# Designing a minibinder against a TPR domain protein

A lone tryptophan near the end of the chain marks one edge of this site, beside a helical surface of leucines, alanines and lysines. The target is a TPR domain-containing protein from Crinalium epipsammum, and the binder is a 68-residue miniprotein. Every structure and outcome here is a computational prediction, and none is a measurement.

Target sequence: MGKTQQFTTVLSDATDVTKTIEDANEQARLLADIASNYAQAKQYSQAMQLTQVVDNVDPKFQVLMKIARQYLKVKDMQNFREVLSQALEISLGTKDATNKAQKIAQIAGLYAKAKQYDRAMQLVGNIQNIDNYSPKAEALAIIASNYNTDGQKDKALNILSQALQVAKATKCSLWKS

Starting design: MDDDDDDDEDDEELFEEIIELLEDIIENQNEDYIEEIMALFDELEDGSSFAHPLLKIHNVARPILFSS

The predicted pose of the binder on its target:
Amino acid sequence: MGKTQQFTTVLSDATDVTKTIEDANEQARLLADIASNYAQAKQYSQAMQLTQVVDNVDPKFQVLMKIARQYLKVKDMQNFREVLSQALEISLGTKDATNKAQKIAQIAGLYAKAKQYDRAMQLVGNIQNIDNYSPKAEALAIIASNYNTDGQKDKALNILSQALQVAKATKCSLWKS
Amino acid sequence: MDDDDDDDEDDEELFEEIIELLEDIIENQNEDYIEEIMALFDELEDGSSFAHPLLKIHNVARPILFSS
């Protein structure tokens, strides 16, 4: 049995043991860790199958983002977008405004890295001013950085100016409330 | 400097100054202050959450306007 087969067998055995754990939060974290290991081993179908049974939304979101990054690396854009759509569902259901904005900002940044700028900007626009300005400003800066890497300097500067205006609003909130 | 507002007022003034310089850097493509602004960031209190987005904006502006 080769090292890859031994690794896969260990992951399968760990999954079986993990599913017997009574603590739902501990089970969810361990299942998400196992799914992450499947994704790192490029076993994306097994990673996705296991991710679907993770009951805790925060570990599930992080594994979905890791899987999406792997799909981007191999240029599988259809599965990339499908996985990010699932991550977006989690973010939109997140009640804490700061955590929600951070999740949406991470998704938008990854779309920008994939050169899907219109979708990235649409997602950042859904971060309302009352949610949290800081993740919005940072996401806009990331989008601007990707435009610059893509050779679109004027667009990058325009979006960076927008990021600064959002950051100014964050300052006002911190000192005026 | 004997009143109660030293730390908070100083950070607020630094924050305003950083914003003004970033506006000039980005809107006017003024490279003169790109390195100078870092001294202002160093004066801000460590771990300030409102400094992080401004620092990221500066770090993105620099390679756009200025070859590093």

The binder lays helices 1 and 3 along the target, from Trp175 past Leu164 and Leu160 to Lys153. Each mutant is made from the incumbent, the best design so far, and compared with it. Substitutions always refer to the binder.

## Helices 1 and 3 along the site

Q: What happens with E23D and E27D in helix 1, together with I57V in helix 3?

A: The mutant is computed to be strongly unfavorable. Each side chain loses a carbon. Asp23 keeps the target's Leu164 but loses Glu23's salt bridge to Lys168, while Asp27 still only grazes Ser161. Val57 retains Leu160 but lets go of Ala163 and Leu164. The binder's Ile26 and Gln29 also lose their contacts. Reduced reach probably matters, though no single substitution can be blamed.

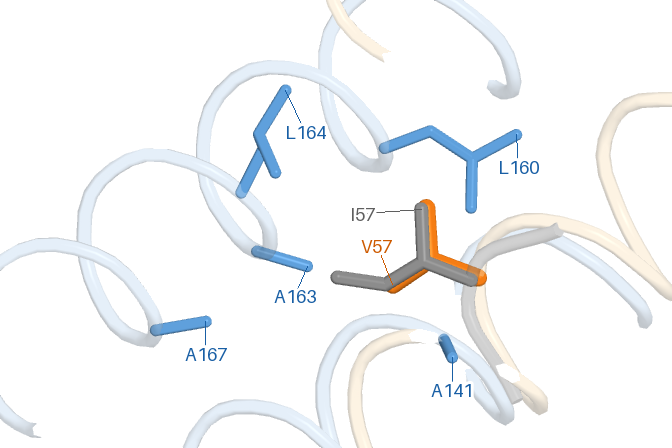
I57V near the target's Leu160, Ala163 and Leu164, with the old side chain gray, the new one orange and target residues blue. Dashes in these pictures mark polar contacts in a single prediction; the text follows the consensus of the predictions, so the two can differ.

Q: How does F15E, in helix 1, fare?

A: It is computed to be unfavorable. Phe15 lies against the target's Lys171 and Trp175. Glutamate forms a salt bridge with the lysine but leaves the tryptophan, suggesting that the charge pair does not repay the loss of a broad nonpolar ring.

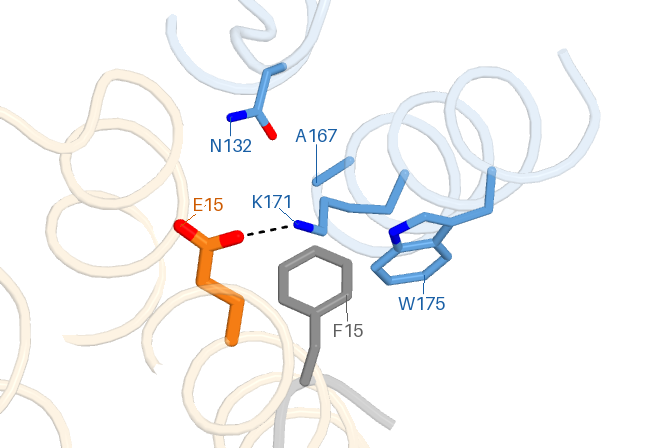
F15E beside the target's Lys171 and Trp175.

Q: What does V60Q do in helix 3?

A: This substitution is computed to be strongly unfavorable. Val60 nestles among the target's Ala141, Ala144, Ser145 and Leu160. Glutamine hydrogen-bonds to Ser145 but gives up Ala144 and Leu160, and the binder's Phe15 and Phe50 slip off Trp175. A long polar side chain seems ill suited to this largely nonpolar hollow.

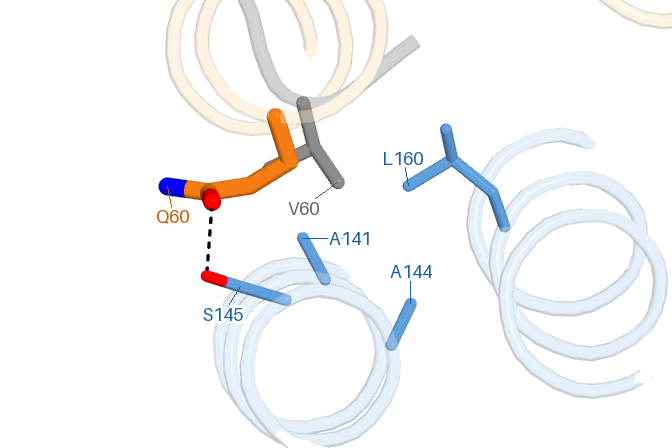
V60Q among the target's Ala141, Ala144, Ser145 and Leu160.

Q: And E12N and L22T in helix 1, with K56Q in helix 3?

A: Together they are computed to be strongly unfavorable. Asn12 stays on the target's Trp175 but trades a salt bridge with Lys171 for a backbone hydrogen bond. Thr22 still meets Leu164, with less hydrocarbon than leucine offers, and Gln56 settles against Ala141. Elsewhere, the binder's Phe15 leaves Trp175, Ile26 leaves Ser161 and Gln29 leaves Leu157. Helix 1 may sit less snugly, but the causes cannot be separated.

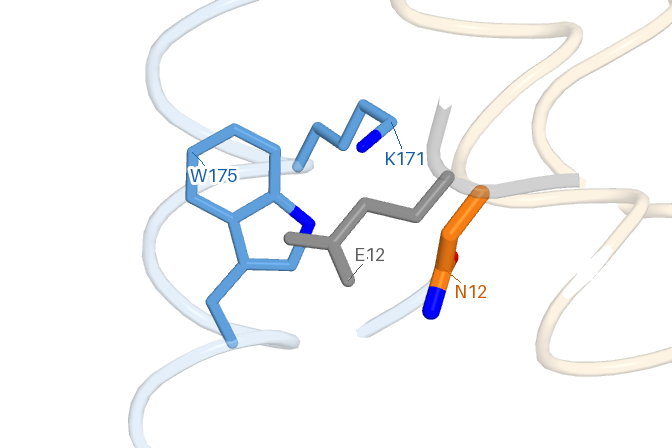
E12N next to the target's Lys171 and Trp175.

Q: What follows from E16Q and E27D in helix 1, plus A61G in helix 3?

A: The combination is computed to be strongly unfavorable, and its placement on the target is uncertain. Glutamine lacks the charge that pairs Glu16 with the target's Lys171. Glu27 and Ala61 only brush Ser161 and Leu160, respectively, but glycine tends to destabilize helices. Either lost charge or a looser helix could contribute.

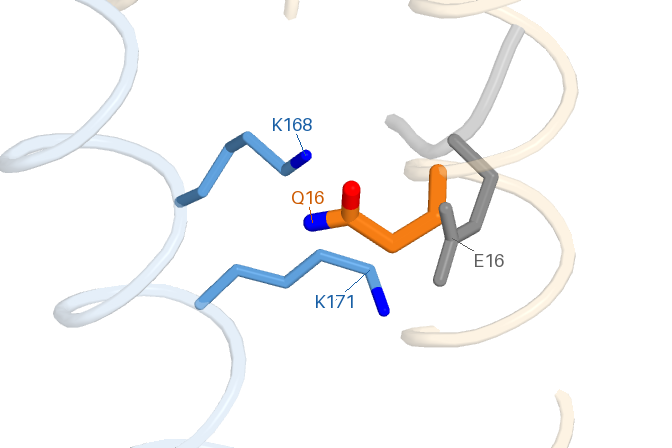
E16Q near the target's Lys168 and Lys171, with the mutant overlaid on the incumbent's pose.

## The nonpolar center and its neighbors

Q: How does V60S, a smaller side chain in helix 3, compare?

A: It too is computed to be strongly unfavorable, and no reliable binding arrangement emerges. Serine offers little to fill valine's space between the target's Ala144 and Leu160. With both a larger and a smaller polar residue faring badly, the likely need is for a compact nonpolar group.

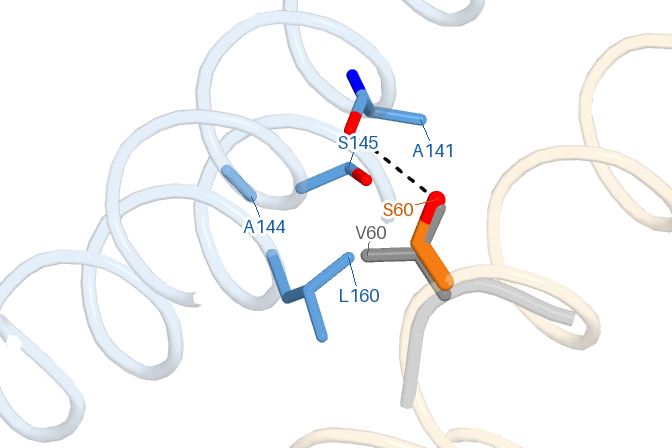
V60S with the target's Ala141, Ala144, Ser145 and Leu160.

Q: What about I57M, one turn earlier?

A: The result is computed to be strongly unfavorable. Methionine keeps the target's Leu160 and Ala163 but misses Leu164, as valine does at this position, and the binder's Ile64 loses Ala156. Being hydrophobic is apparently not enough: isoleucine's length and branching seem to matter together.

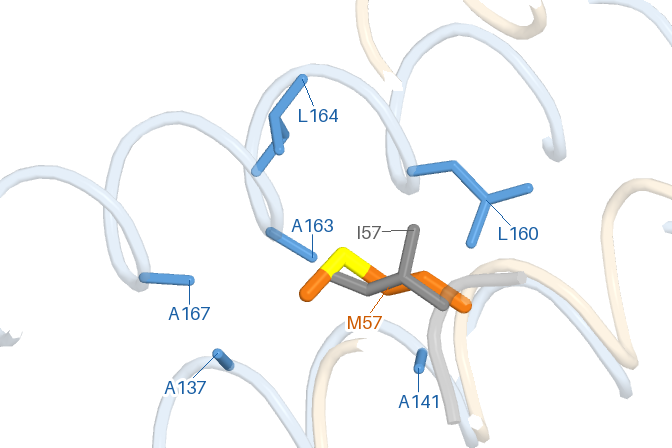
I57M facing the target's Leu160, Ala163 and Leu164.

Q: What comes of I26V in helix 1, with I57V and L65V in helix 3?

A: This mutant is computed to be strongly unfavorable, with no dependable model of the complex. In the incumbent, Ile26 and Ile57 both rest on the target's Leu160, while Leu65 has no consistent target partner. Trimming both isoleucines may underfill the center, and extra valines may weaken the helices.

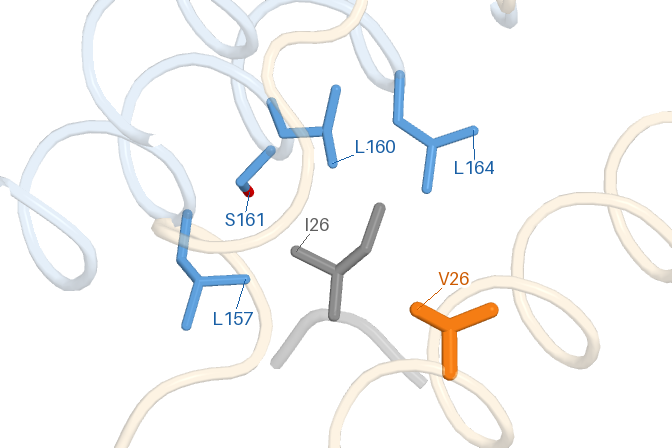
I26V near the target's Leu157, Leu160, Ser161 and Leu164, with the mutant superimposed on the incumbent's pose.

Q: How about D4E in the opening loop, with P53L and K56L in helix 3?

A: The set is computed to be favorable and becomes the incumbent. Pro53 and Lys56 only skim the target, whereas Leu53 sits against its Ala137, Glu138 and Ala167, and Leu56 against Glu138 and Ala141. The binder's Phe50 also gains Ala167, and Glu23 adds packing against Lys168. Residue 4 makes no lasting contact in either form. The leucines plausibly extend the nonpolar interface over exposed alanines, although neither is tested alone.

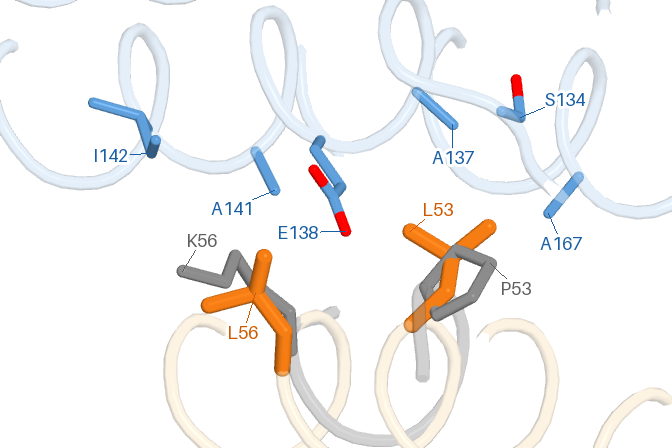
P53L and K56L over the target's Ala137, Glu138, Ala141 and Ala167.

## The lysine patch and the ends of helix 3

Q: What is the effect of I19A in helix 1?

A: It is computed to be unfavorable. In the incumbent, Ile19 lies along the target's Lys168 and Lys171. Alanine reaches only Lys168, and the binder's Glu23 loses its packing there. Lysines have long hydrocarbon stems, which a larger nonpolar residue probably covers better.

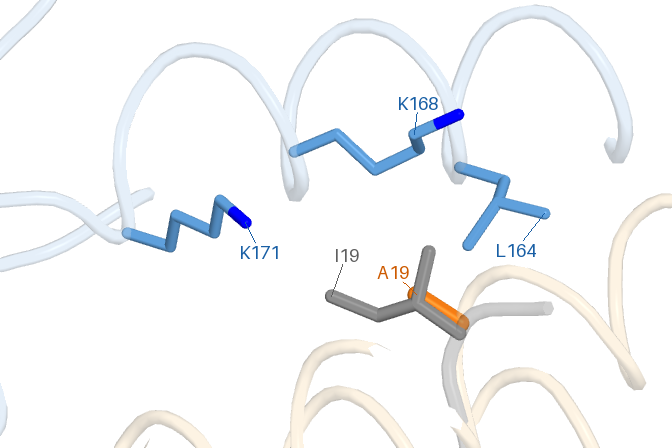
I19A by the target's Leu164, Lys168 and Lys171.

Q: Where do E16D in helix 1 and S49F and I64E in helix 3 lead?

A: They are computed to be strongly unfavorable, and the binder cannot be placed with confidence. Aspartate shortens the side chain that pairs with the target's Lys171, and phenylalanine adds bulk beside Tyr133. Glutamate puts a charge where Ile64 meets Asn148, Lys153, Ala156 and Leu157. Any of these could be responsible.

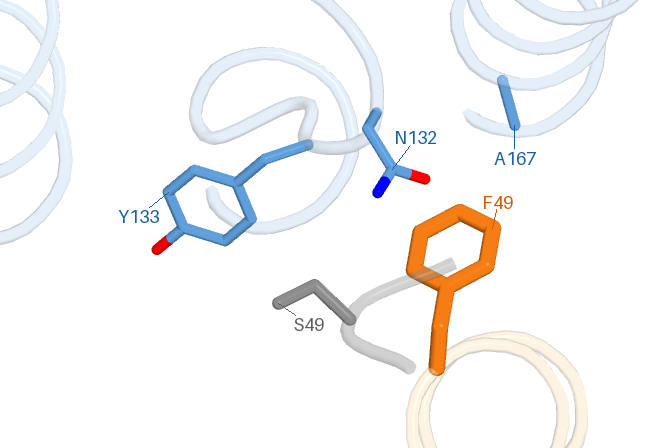
S49F near the target's Asn132, Tyr133 and Ala167, with the mutant laid over the incumbent's pose.

Q: What does I64M do by itself?

A: The substitution is computed to be neutral, so Ile64 stays. Methionine preserves contact with the target's Asn148, Ala156 and Leu157, and a backbone hydrogen bond to Lys153 replaces the packing there. This spot appears more tolerant of nonpolar shapes than position 57.

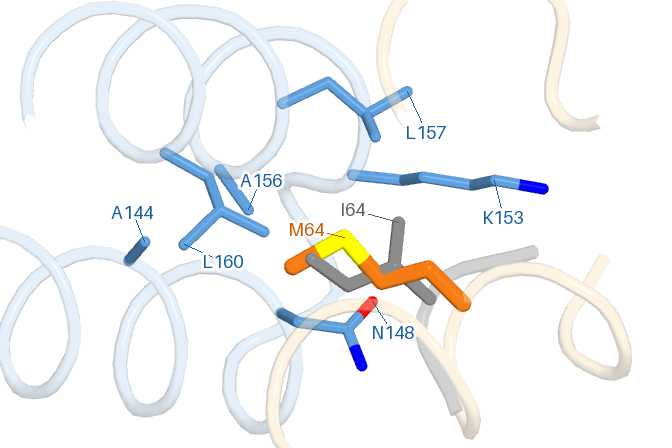
I64M among the target's Asn148, Lys153, Ala156 and Leu157.

Q: And P63D, next door in helix 3?

A: This one is computed to be favorable, and it joins the incumbent. Both residues only graze the target's Asn148, and the binder's Val60 loses Ala141, so contacts do not explain the gain. Removing a proline may let the helix form more regularly.

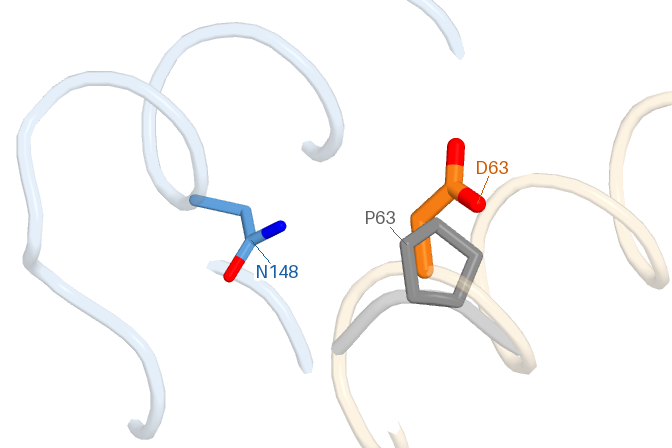
P63D beside the target's Asn148.

Q: How does S49P, early in helix 3, turn out?

A: The change is computed to be neutral and is not kept. Proline rests against the target's Tyr133 as serine does, and the binder's Glu16 picks up Trp175. Proline is often tolerated in a helix's first turn, which may apply here.

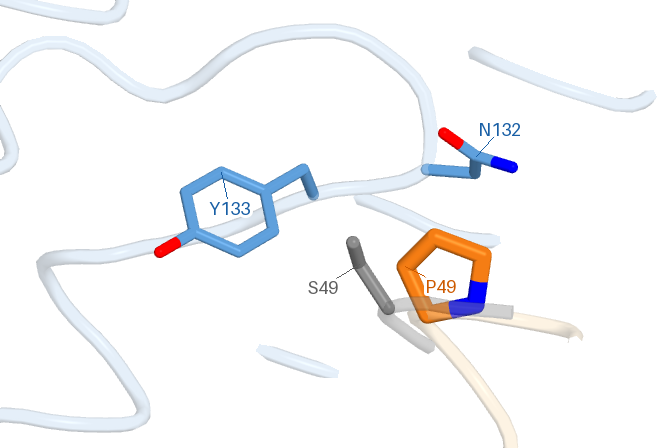
S49P next to the target's Asn132 and Tyr133.

Q: What results from E12S in helix 1, F50M in helix 3 and S68N in the tail?

A: Overall the mutant is computed to be neutral, and the incumbent stands. Ser12 keeps the target's Trp175 and adds hydrogen bonds to it and, through backbone, to Lys171. Met50 exchanges Ala167, Lys171 and Trp175 for Thr170, while residue 68 remains without a regular partner. The binder's Phe15 also leaves Trp175. Gains and losses may cancel, so the aromatic contacts with the tryptophan do not look indispensable.

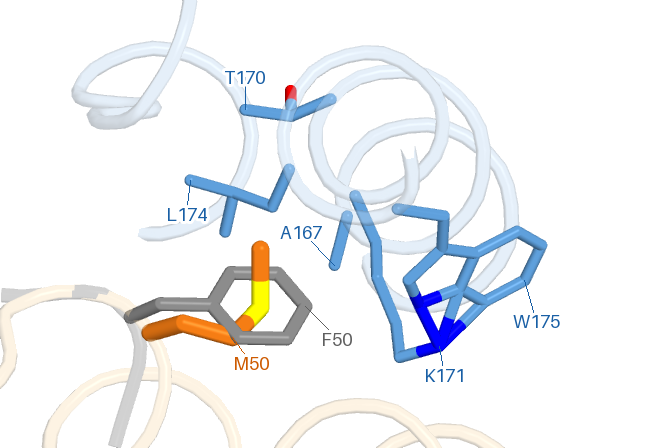
F50M near the target's Ala167, Thr170, Lys171 and Trp175.

## What this target wants

The best design carries D4E, P53L, K56L and P63D. It is computed to be favorable relative to the start, with a confidently predicted interface.

Final design: MDDEDDDDEDDEELFEEIIELLEDIIENQNEDYIEEIMALFDELEDGSSFAHLLLLIHNVARDILFSS

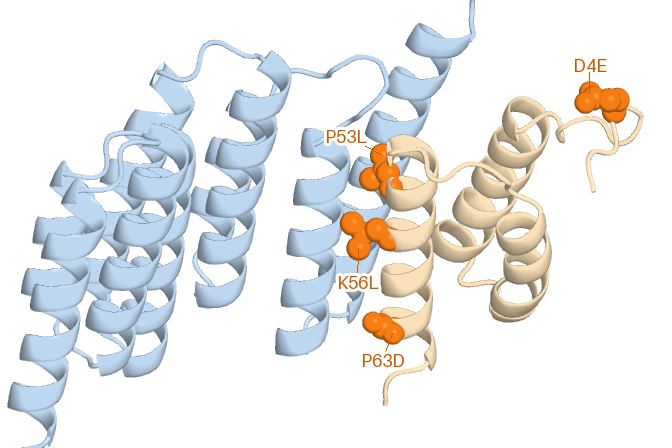
The final complex, with the target pale blue, the binder pale orange and side chains that differ from the start as orange spheres.

The predictions favor a closely fitted nonpolar center, with the binder's Ile57 and Val60 around the target's Leu160, flanked by Leu22 and Ile26. They support leucines at binder positions 53 and 56, on joint evidence, and either isoleucine or methionine at 64.

At the target's Lys168 and Lys171, they favor sizable nonpolar side chains from the binder's Phe15 and Ile19. Glu16 and Glu23 supply salt bridges, though their value is never isolated. Aspartate is preferred over proline at binder position 63, while 49 accepts serine or proline.

The predictions argue against polar residues at binder position 60, methionine at 57, alanine at 19 and glutamate at 15. On this surface, a new hydrogen bond or salt bridge is not expected to make up reliably for lost nonpolar fit.